A binder for this DUF4878 domain-containing protein must cover a chemically mixed surface. The target's helices present nonpolar side chains such as isoleucine and leucine, while its strands mix nonpolar patches with charged and polar groups. The problem is to bury the former without depriving the latter of water or hydrogen-bonding partners.

The target sequence is: MMKFIRNTLTAAALALALTACGEPTQQVCATYIEGIYGNDPAKVMSTFNTNDAAPEKVREVHGKLKLILDEGQKEIAKRGGMDSYEIVDEKRAGNEALVTVKVKFKDGSVDEHQVPLVKVKGKWYVTNM

The starting design is a helical minibinder of 85 residues: DEEEEEEEYEEELDELIEELSERQARRYKRFYGIDEEEDEEEIFEKFSSLLAFLAYFVRIARRGGKRGNKEVVRNAKDLIIIFLQ

Here is the predicted structure of the unmutated complex.
Amino acid sequence: MMKFIRNTLTAAALALALTACGEPTQQVCATYIEGIYGNDPAKVMSTFNTNDAAPEKVREVHGKLKLILDEGQKEIAKRGGMDSYEIVDEKRAGNEALVTVKVKFKDGSVDEHQVPLVKVKGKWYVTNM
Amino acid sequence: DEEEEEEEYEEELDELIEELSERQARRYKRFYGIDEEEDEEEIFEKFSSLLAFLAYFVRIARRGGKRGNKEVVRNAKDLIIIFLQ
């Protein structure tokens, strides 16, 4: 029983505190953006669907993500870091969603991202597909 | 020897980025109903969540030439492969 809890419920347990009705797609997207711009690979990982991944693969992904985020922080820092973000649009089609986020940097510049999400067994995850 | 291996790795990464760009372009067209042809690399950078960060990083590596940060380029390729599976 305890070994089955390892699968992905740690990330789902974090989302459990945020599973109140409302806008779960936007909560997942917010966690993802905060993880990216805050250089927090564990937070980013918590938004992925790792239900079918071996723990060794999850650790490998985490390590690679950390290296990439560390390098990306140099470019984020050139713009002063993230000042704020705003979800400005969401499109849904069944178990899929696309959330548009504007990120404002402290130097006044803005980036726009569209975050693709998929719903699996009642929970939303960031997807690359 | 290392130069040949590095060039092969970058070619494989380019192919993976192209695949991801096409997937994002299809996703964008599906959700917004836009029938315009757009630069797939520009759509990829604009509309990818995780991949926007990876694409930004890949561009930095490319601007540094073939001798950019090899470790970071290899890790980006490996991560993309994992997510495409």

Its helix 1 lies against the target's strands, and helices 3 and 4 mainly meet the target's helices. Each candidate alters the best design so far, called the incumbent, and every change refers to a binder residue. All structures and outcomes here are a model's predictions, plausible but untested by experiment.

With F31Y in place, the binder is predicted to underperform the incumbent. F31, in helix 1, rests on the target's K91, R92, A93, E96, A97 and L98. The added hydroxyl may be hard to accommodate there, but the candidate's position on the target is too uncertain to confirm this. Phenylalanine stays.

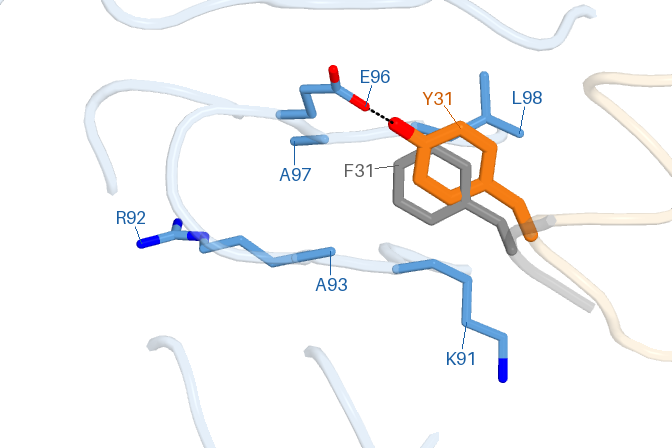
F31Y beside target residues K91 to A93 and E96 to L98, with the old side chain gray, the new one orange and the target's residues blue. Dashes in these pictures mark polar contacts in a single prediction; the text follows the consensus of the predictions, so the two can differ.

E2D+Q24A+Y56R may render the binder more potent than the incumbent, according to the model. In helix 1, position 2 has no lasting target contact either way, and position 24 gives up a marginal touch on target P116. In helix 3, R56 replaces an unengaged tyrosine and forms a salt bridge with target D111, although it also approaches the like-charged target R79. Binder S49 and F53 gain packing on target H113 and I76, respectively. The bridge is a plausible contributor, but no change is tested alone. All three are carried forward.

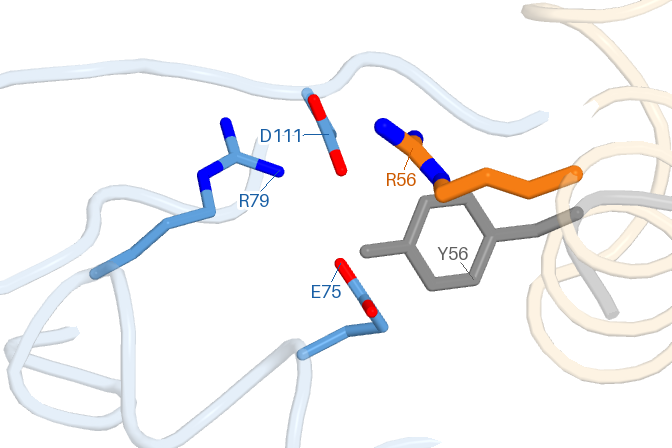
Y56R with target residues E75, R79 and D111.

S49P+N75A strengthens predicted binding. Near the start of helix 3, S49 packs against target I36 and H113 and hydrogen-bonds to the histidine. Proline loses that bond but extends the packing to target Y32 and I33, and its rigid ring often suits a helix's first turn. In helix 4, A75 gives up asparagine's hydrogen bond to target K64 and lies against both K64 and L67. Nonpolar contact seems to repay the lost bonds, though the credit cannot be divided. The pair joins the incumbent.

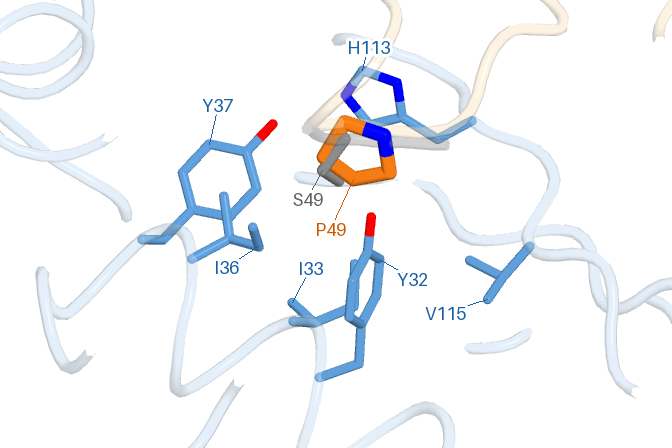
S49P with target residues Y32, I33, I36, Y37, H113 and V115.

L51Y appears, in the model, to impair binding. L51, in helix 3, lies against target M129. Tyrosine preserves this contact and adds a hydrogen bond to the backbone of target N128, so the contacts alone do not explain the decline. A rigid ring may fit less comfortably than leucine, which is retained.

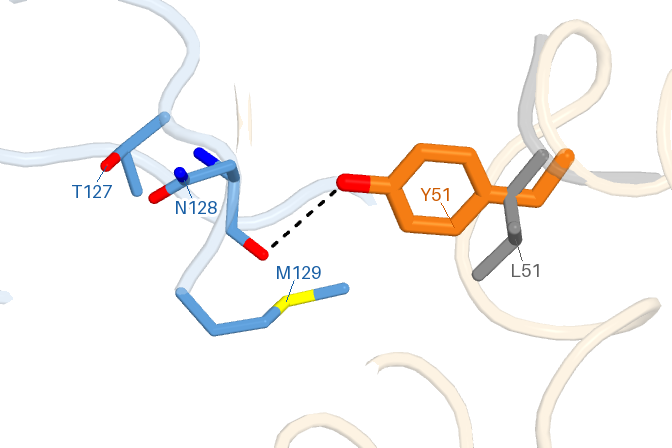
L51Y with target residues T127, N128 and M129.

With L50V in place, the binder is expected to fall short of the incumbent. L50, in helix 3, reaches target I36 and L65. The shorter valine keeps I36 and meets target Y32 and M129, but loses L65. Reduced reach and valine's poorer helix-forming tendency are both possible causes. The change is discarded.

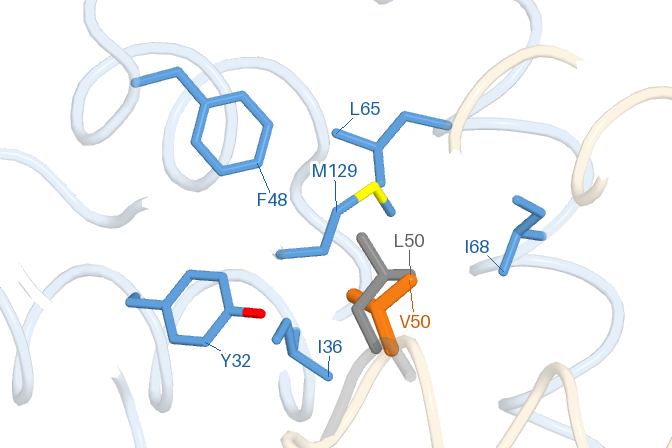
L50V with target residues Y32, I36, F48, L65, I68 and M129.

Y32W may make the binder less potent in the prediction. The binder's Y32, in helix 1, packs against target K91 and hydrogen-bonds to target D89 and T100. Tryptophan spreads over target K91, L98 and Q114 but makes neither bond. The extra surface apparently cannot replace a well-placed hydroxyl, and tyrosine remains.

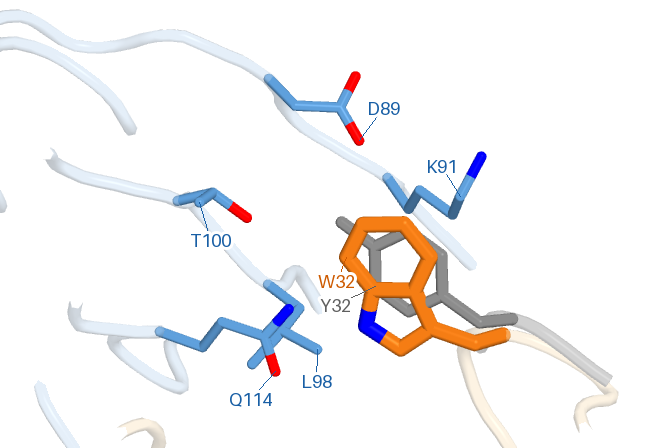
Binder Y32W with target residues D89, K91, L98, T100 and Q114.

E45A is predicted to strengthen binding. In helix 2, E45 only grazes target E112 and H113, whereas A45 forms a backbone-to-backbone hydrogen bond with target Q114. A methyl group cannot supply that bond itself. More likely, removing a negative charge near E112 lets the main chain settle against the target strand. Binder P49 loses contact with target I33, but this candidate becomes the incumbent.

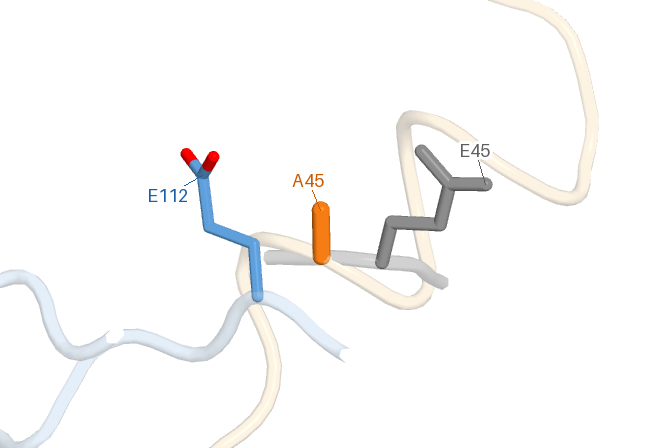
E45A with target residue E112.

F47Y appears to impair predicted binding severely. F47, in the loop before helix 3, makes backbone hydrogen bonds with target H113 and Q114. Tyrosine keeps the bond to Q114 and packs against that residue, but loses the bond to H113. The hydroxyl may disturb the loop's seating, although the contacts only partly explain so large a decline. F47 is kept.

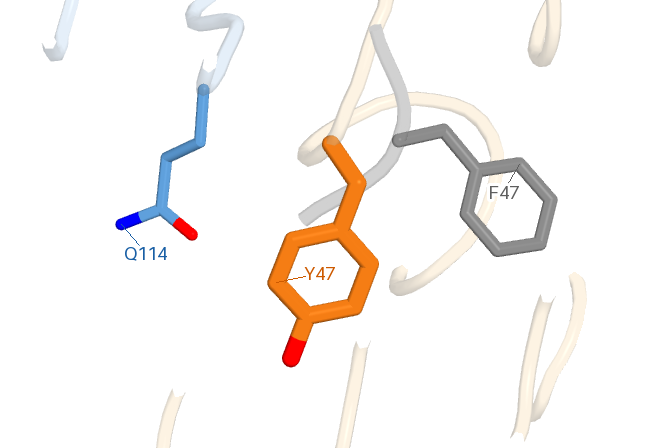
F47Y with target residue Q114.

With F57L+A75N in place, the binder roughly matches the incumbent in the model. At position 57 in helix 3, leucine covers target I68 and E71 as phenylalanine does. N75 recovers its hydrogen bond to target K64 at the expense of packing on K64 and L67. Elsewhere, binder F44 gains contact with target H113, while binder P49 and L50 lose target I36. The effects may be small or may cancel, and neither change is adopted.

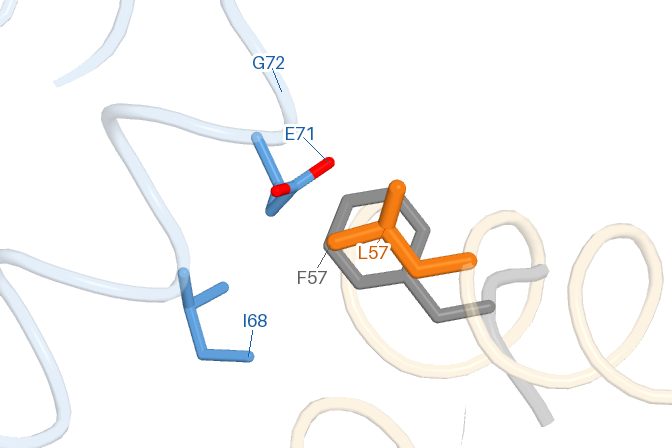
F57L with target residues I68, E71 and G72.

E19K+A45E+F57L may render the binder less potent, the model suggests. Position 19, in helix 1, stays clear of the target, and L57 again covers target I68 and E71. Restoring E45 removes that residue's backbone bond to target Q114, though binder K46 gains one. The glutamate is the natural suspect because its removal alone is favorable, but the other changes may contribute. The incumbent stands.

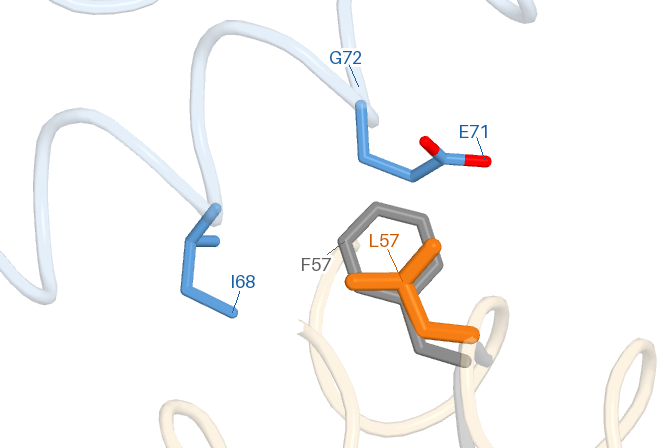
F57L with target residues I68, E71 and G72.

F53L strengthens the computed binding. F53, in helix 3, contacts target I36, L69, G72 and I76, whereas leucine settles against target I68. Since the contact becomes less extensive, its extent cannot explain the gain. A smaller, more flexible side chain may sit with less strain against the target's helices. L53 is carried forward.

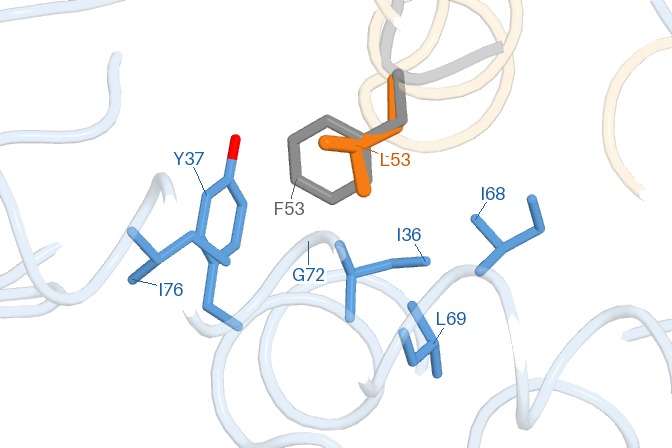
F53L with target residues I36, Y37, I68, L69, G72 and I76.

K46R+F47L+A75V appears to have little effect on predicted binding. At the end of helix 2, arginine only brushes target Q114, as lysine does. L47 keeps the backbone bond to target H113 but loses the one to Q114, and V75 adds target I68 to its contacts with K64 and L67. Position 47 thus seems able to do without a ring, at least in this combination. The incumbent is unchanged.

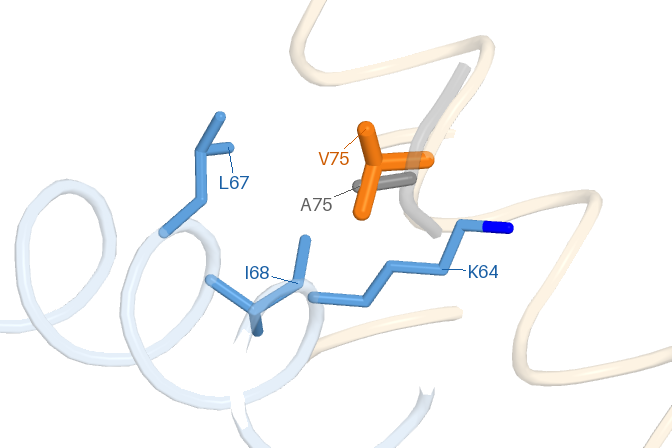
A75V with target residues K64, L67 and I68.

With F31T in place, the binder is predicted to perform far below the incumbent. Threonine hydrogen-bonds to target E96 but abandons the ring's broad packing across the strands. Binder Y32 also loses its bond to target D89, and binder F47 its bond to target Q114. Taken with F31Y, this suggests that the position needs a large, wholly nonpolar side chain. F31 stays.

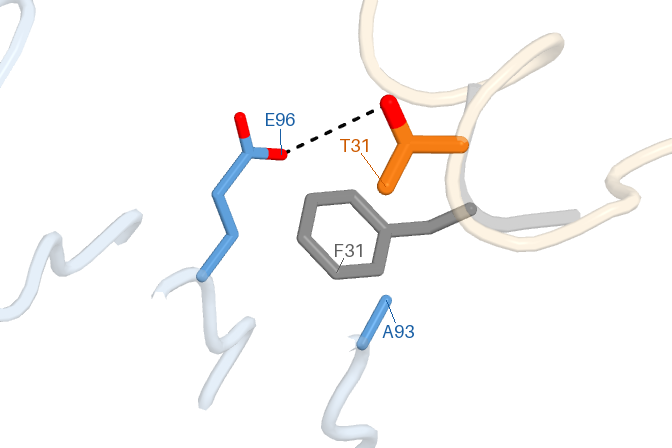
F31T with target residues A93 and E96, the old binder superimposed on the new pose.

R27F+L54I may leave the binder less potent, by the model's estimate. In helix 1, R27 lies along target L98, P116 and M129 and hydrogen-bonds to the M129 backbone. Phenylalanine broadens the packing but cannot donate that bond. In helix 3, isoleucine loses L54's contact with target I68, and binder Y32 also loses its bonds to target D89 and T100. Either change could be responsible, and both are dropped.

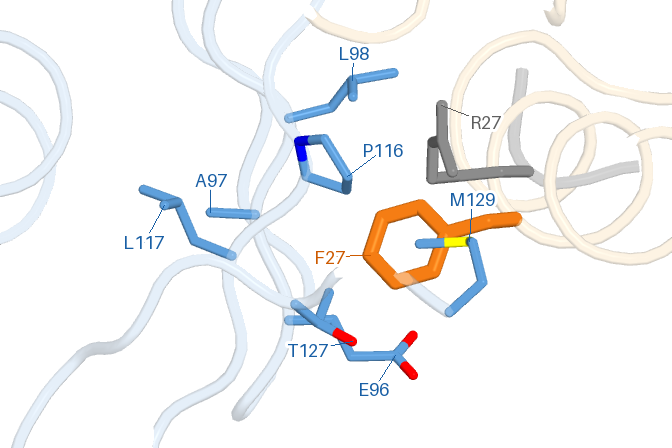
R27F with target residues E96, A97, L98, P116, L117, T127 and M129.

R30K leaves predicted binding essentially unchanged. From helix 1, either side chain forms a salt bridge with target E96, which suggests that the exact shape of the positive group matters little. With nothing gained, arginine remains.

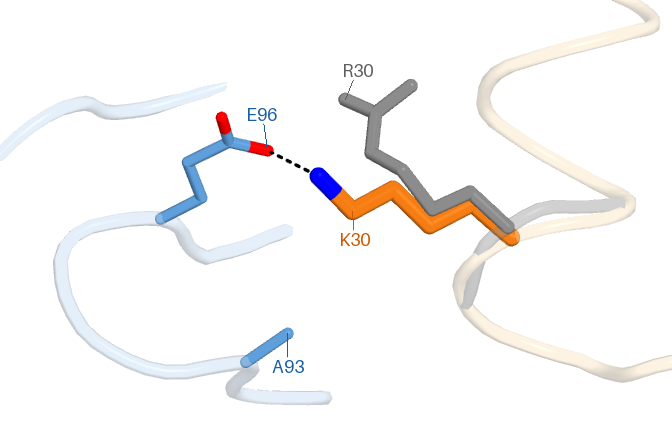
R30K with target residues A93 and E96.

A52G appears to have no appreciable effect on modelled binding. A52, in helix 3, makes only glancing contact with target H113, and glycine makes no persistent contact. Although binder L51 also slips off target M129, the methyl group seems to contribute little. The incumbent keeps alanine.

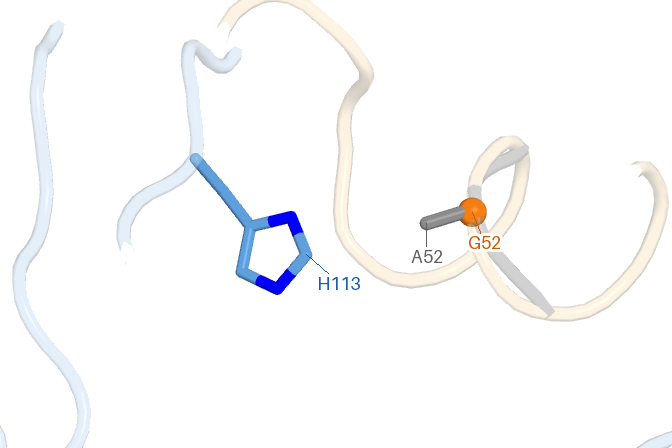
A52G with target residue H113.

With L51F in place, the binder is expected to underperform the incumbent by a wide margin. The ring meets target N128 instead of M129. Binder L20 also loses M129, and binder F47 loses its backbone bond to target Q114. Both aromatic replacements therefore fare worse than leucine, perhaps because their bulk interferes with the fit of neighboring residues. L51 stays.

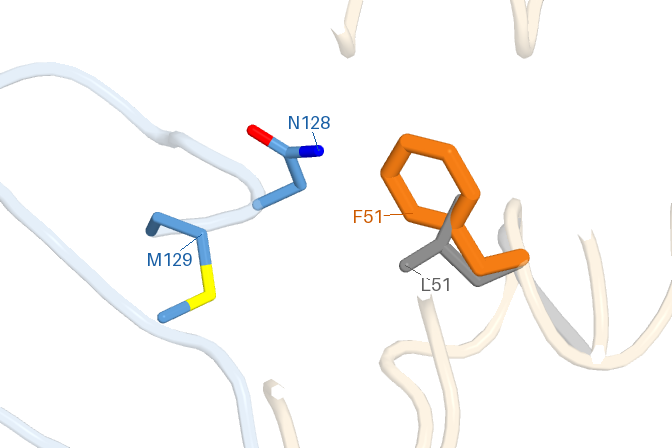
L51F with target residues N128 and M129.

S48H may render the binder far less potent, in the model's assessment. S48, in the loop before helix 3, packs against and hydrogen-bonds to target Y32, while its backbone pairs with target Q114. Histidine preserves the Y32 contacts and reaches target V115 and P116, but both positions 47 and 48 lose their backbone bonds to Q114. The larger side chain probably pushes the loop off the strand, and serine is retained.

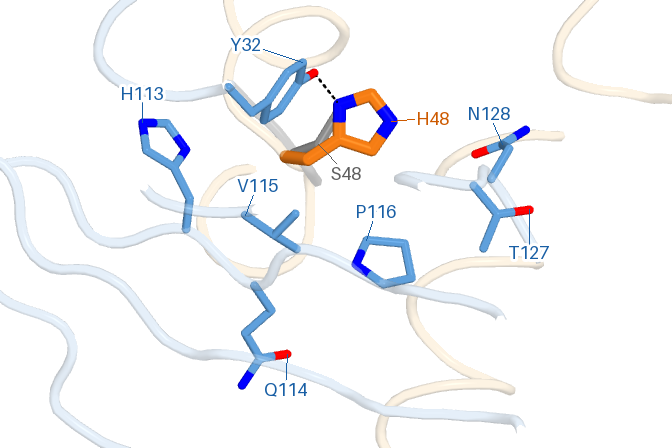
S48H with target residues Y32, H113, Q114, V115, P116, T127 and N128.

The best design overall carries E2D+Q24A+E45A+S49P+F53L+Y56R+N75A. It is predicted to bind far better than the starting design, with a confidently modelled interface, although R56's salt bridge is no longer among its steady contacts.

Its sequence is: DDEEEEEEYEEELDELIEELSERAARRYKRFYGIDEEEDEEEIFAKFSPLLALLARFVRIARRGGKRGNKEVVRAAKDLIIIFLQ

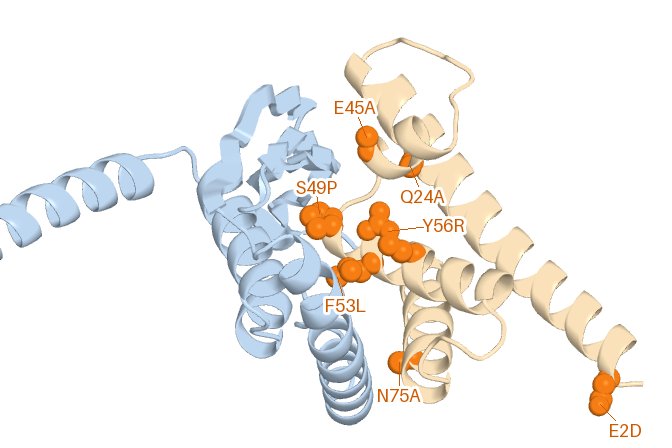
The final complex, with the target pale blue, the binder pale orange and the side chains that differ from the start shown as orange spheres.

Against the target's strands, the predictions favor phenylalanine at binder position 31 and a tyrosine at 32 that can bond to target D89 and T100. Either arginine or lysine at 30 pairs with target E96, and R27 combines packing with a bond to the target's M129 backbone. They also favor close backbone pairing with target H113 and Q114, supported by alanine rather than glutamate at binder position 45, phenylalanine or perhaps leucine at 47, and a small serine at 48.

On the target's helices and neighboring M129, the predictions favor mostly aliphatic side chains of moderate size: leucine at binder positions 50, 51 and 53, accompanied by P49, L54 and A75, whose individual contributions are not isolated. The changes to avoid are tyrosine or threonine at 31, tryptophan at 32, tyrosine at 47, histidine at 48, valine at 50 and aromatic rings at 51. In these predictions, added bulk or a new hydrogen bond is no guarantee of improvement, and a smaller side chain can be the better fit.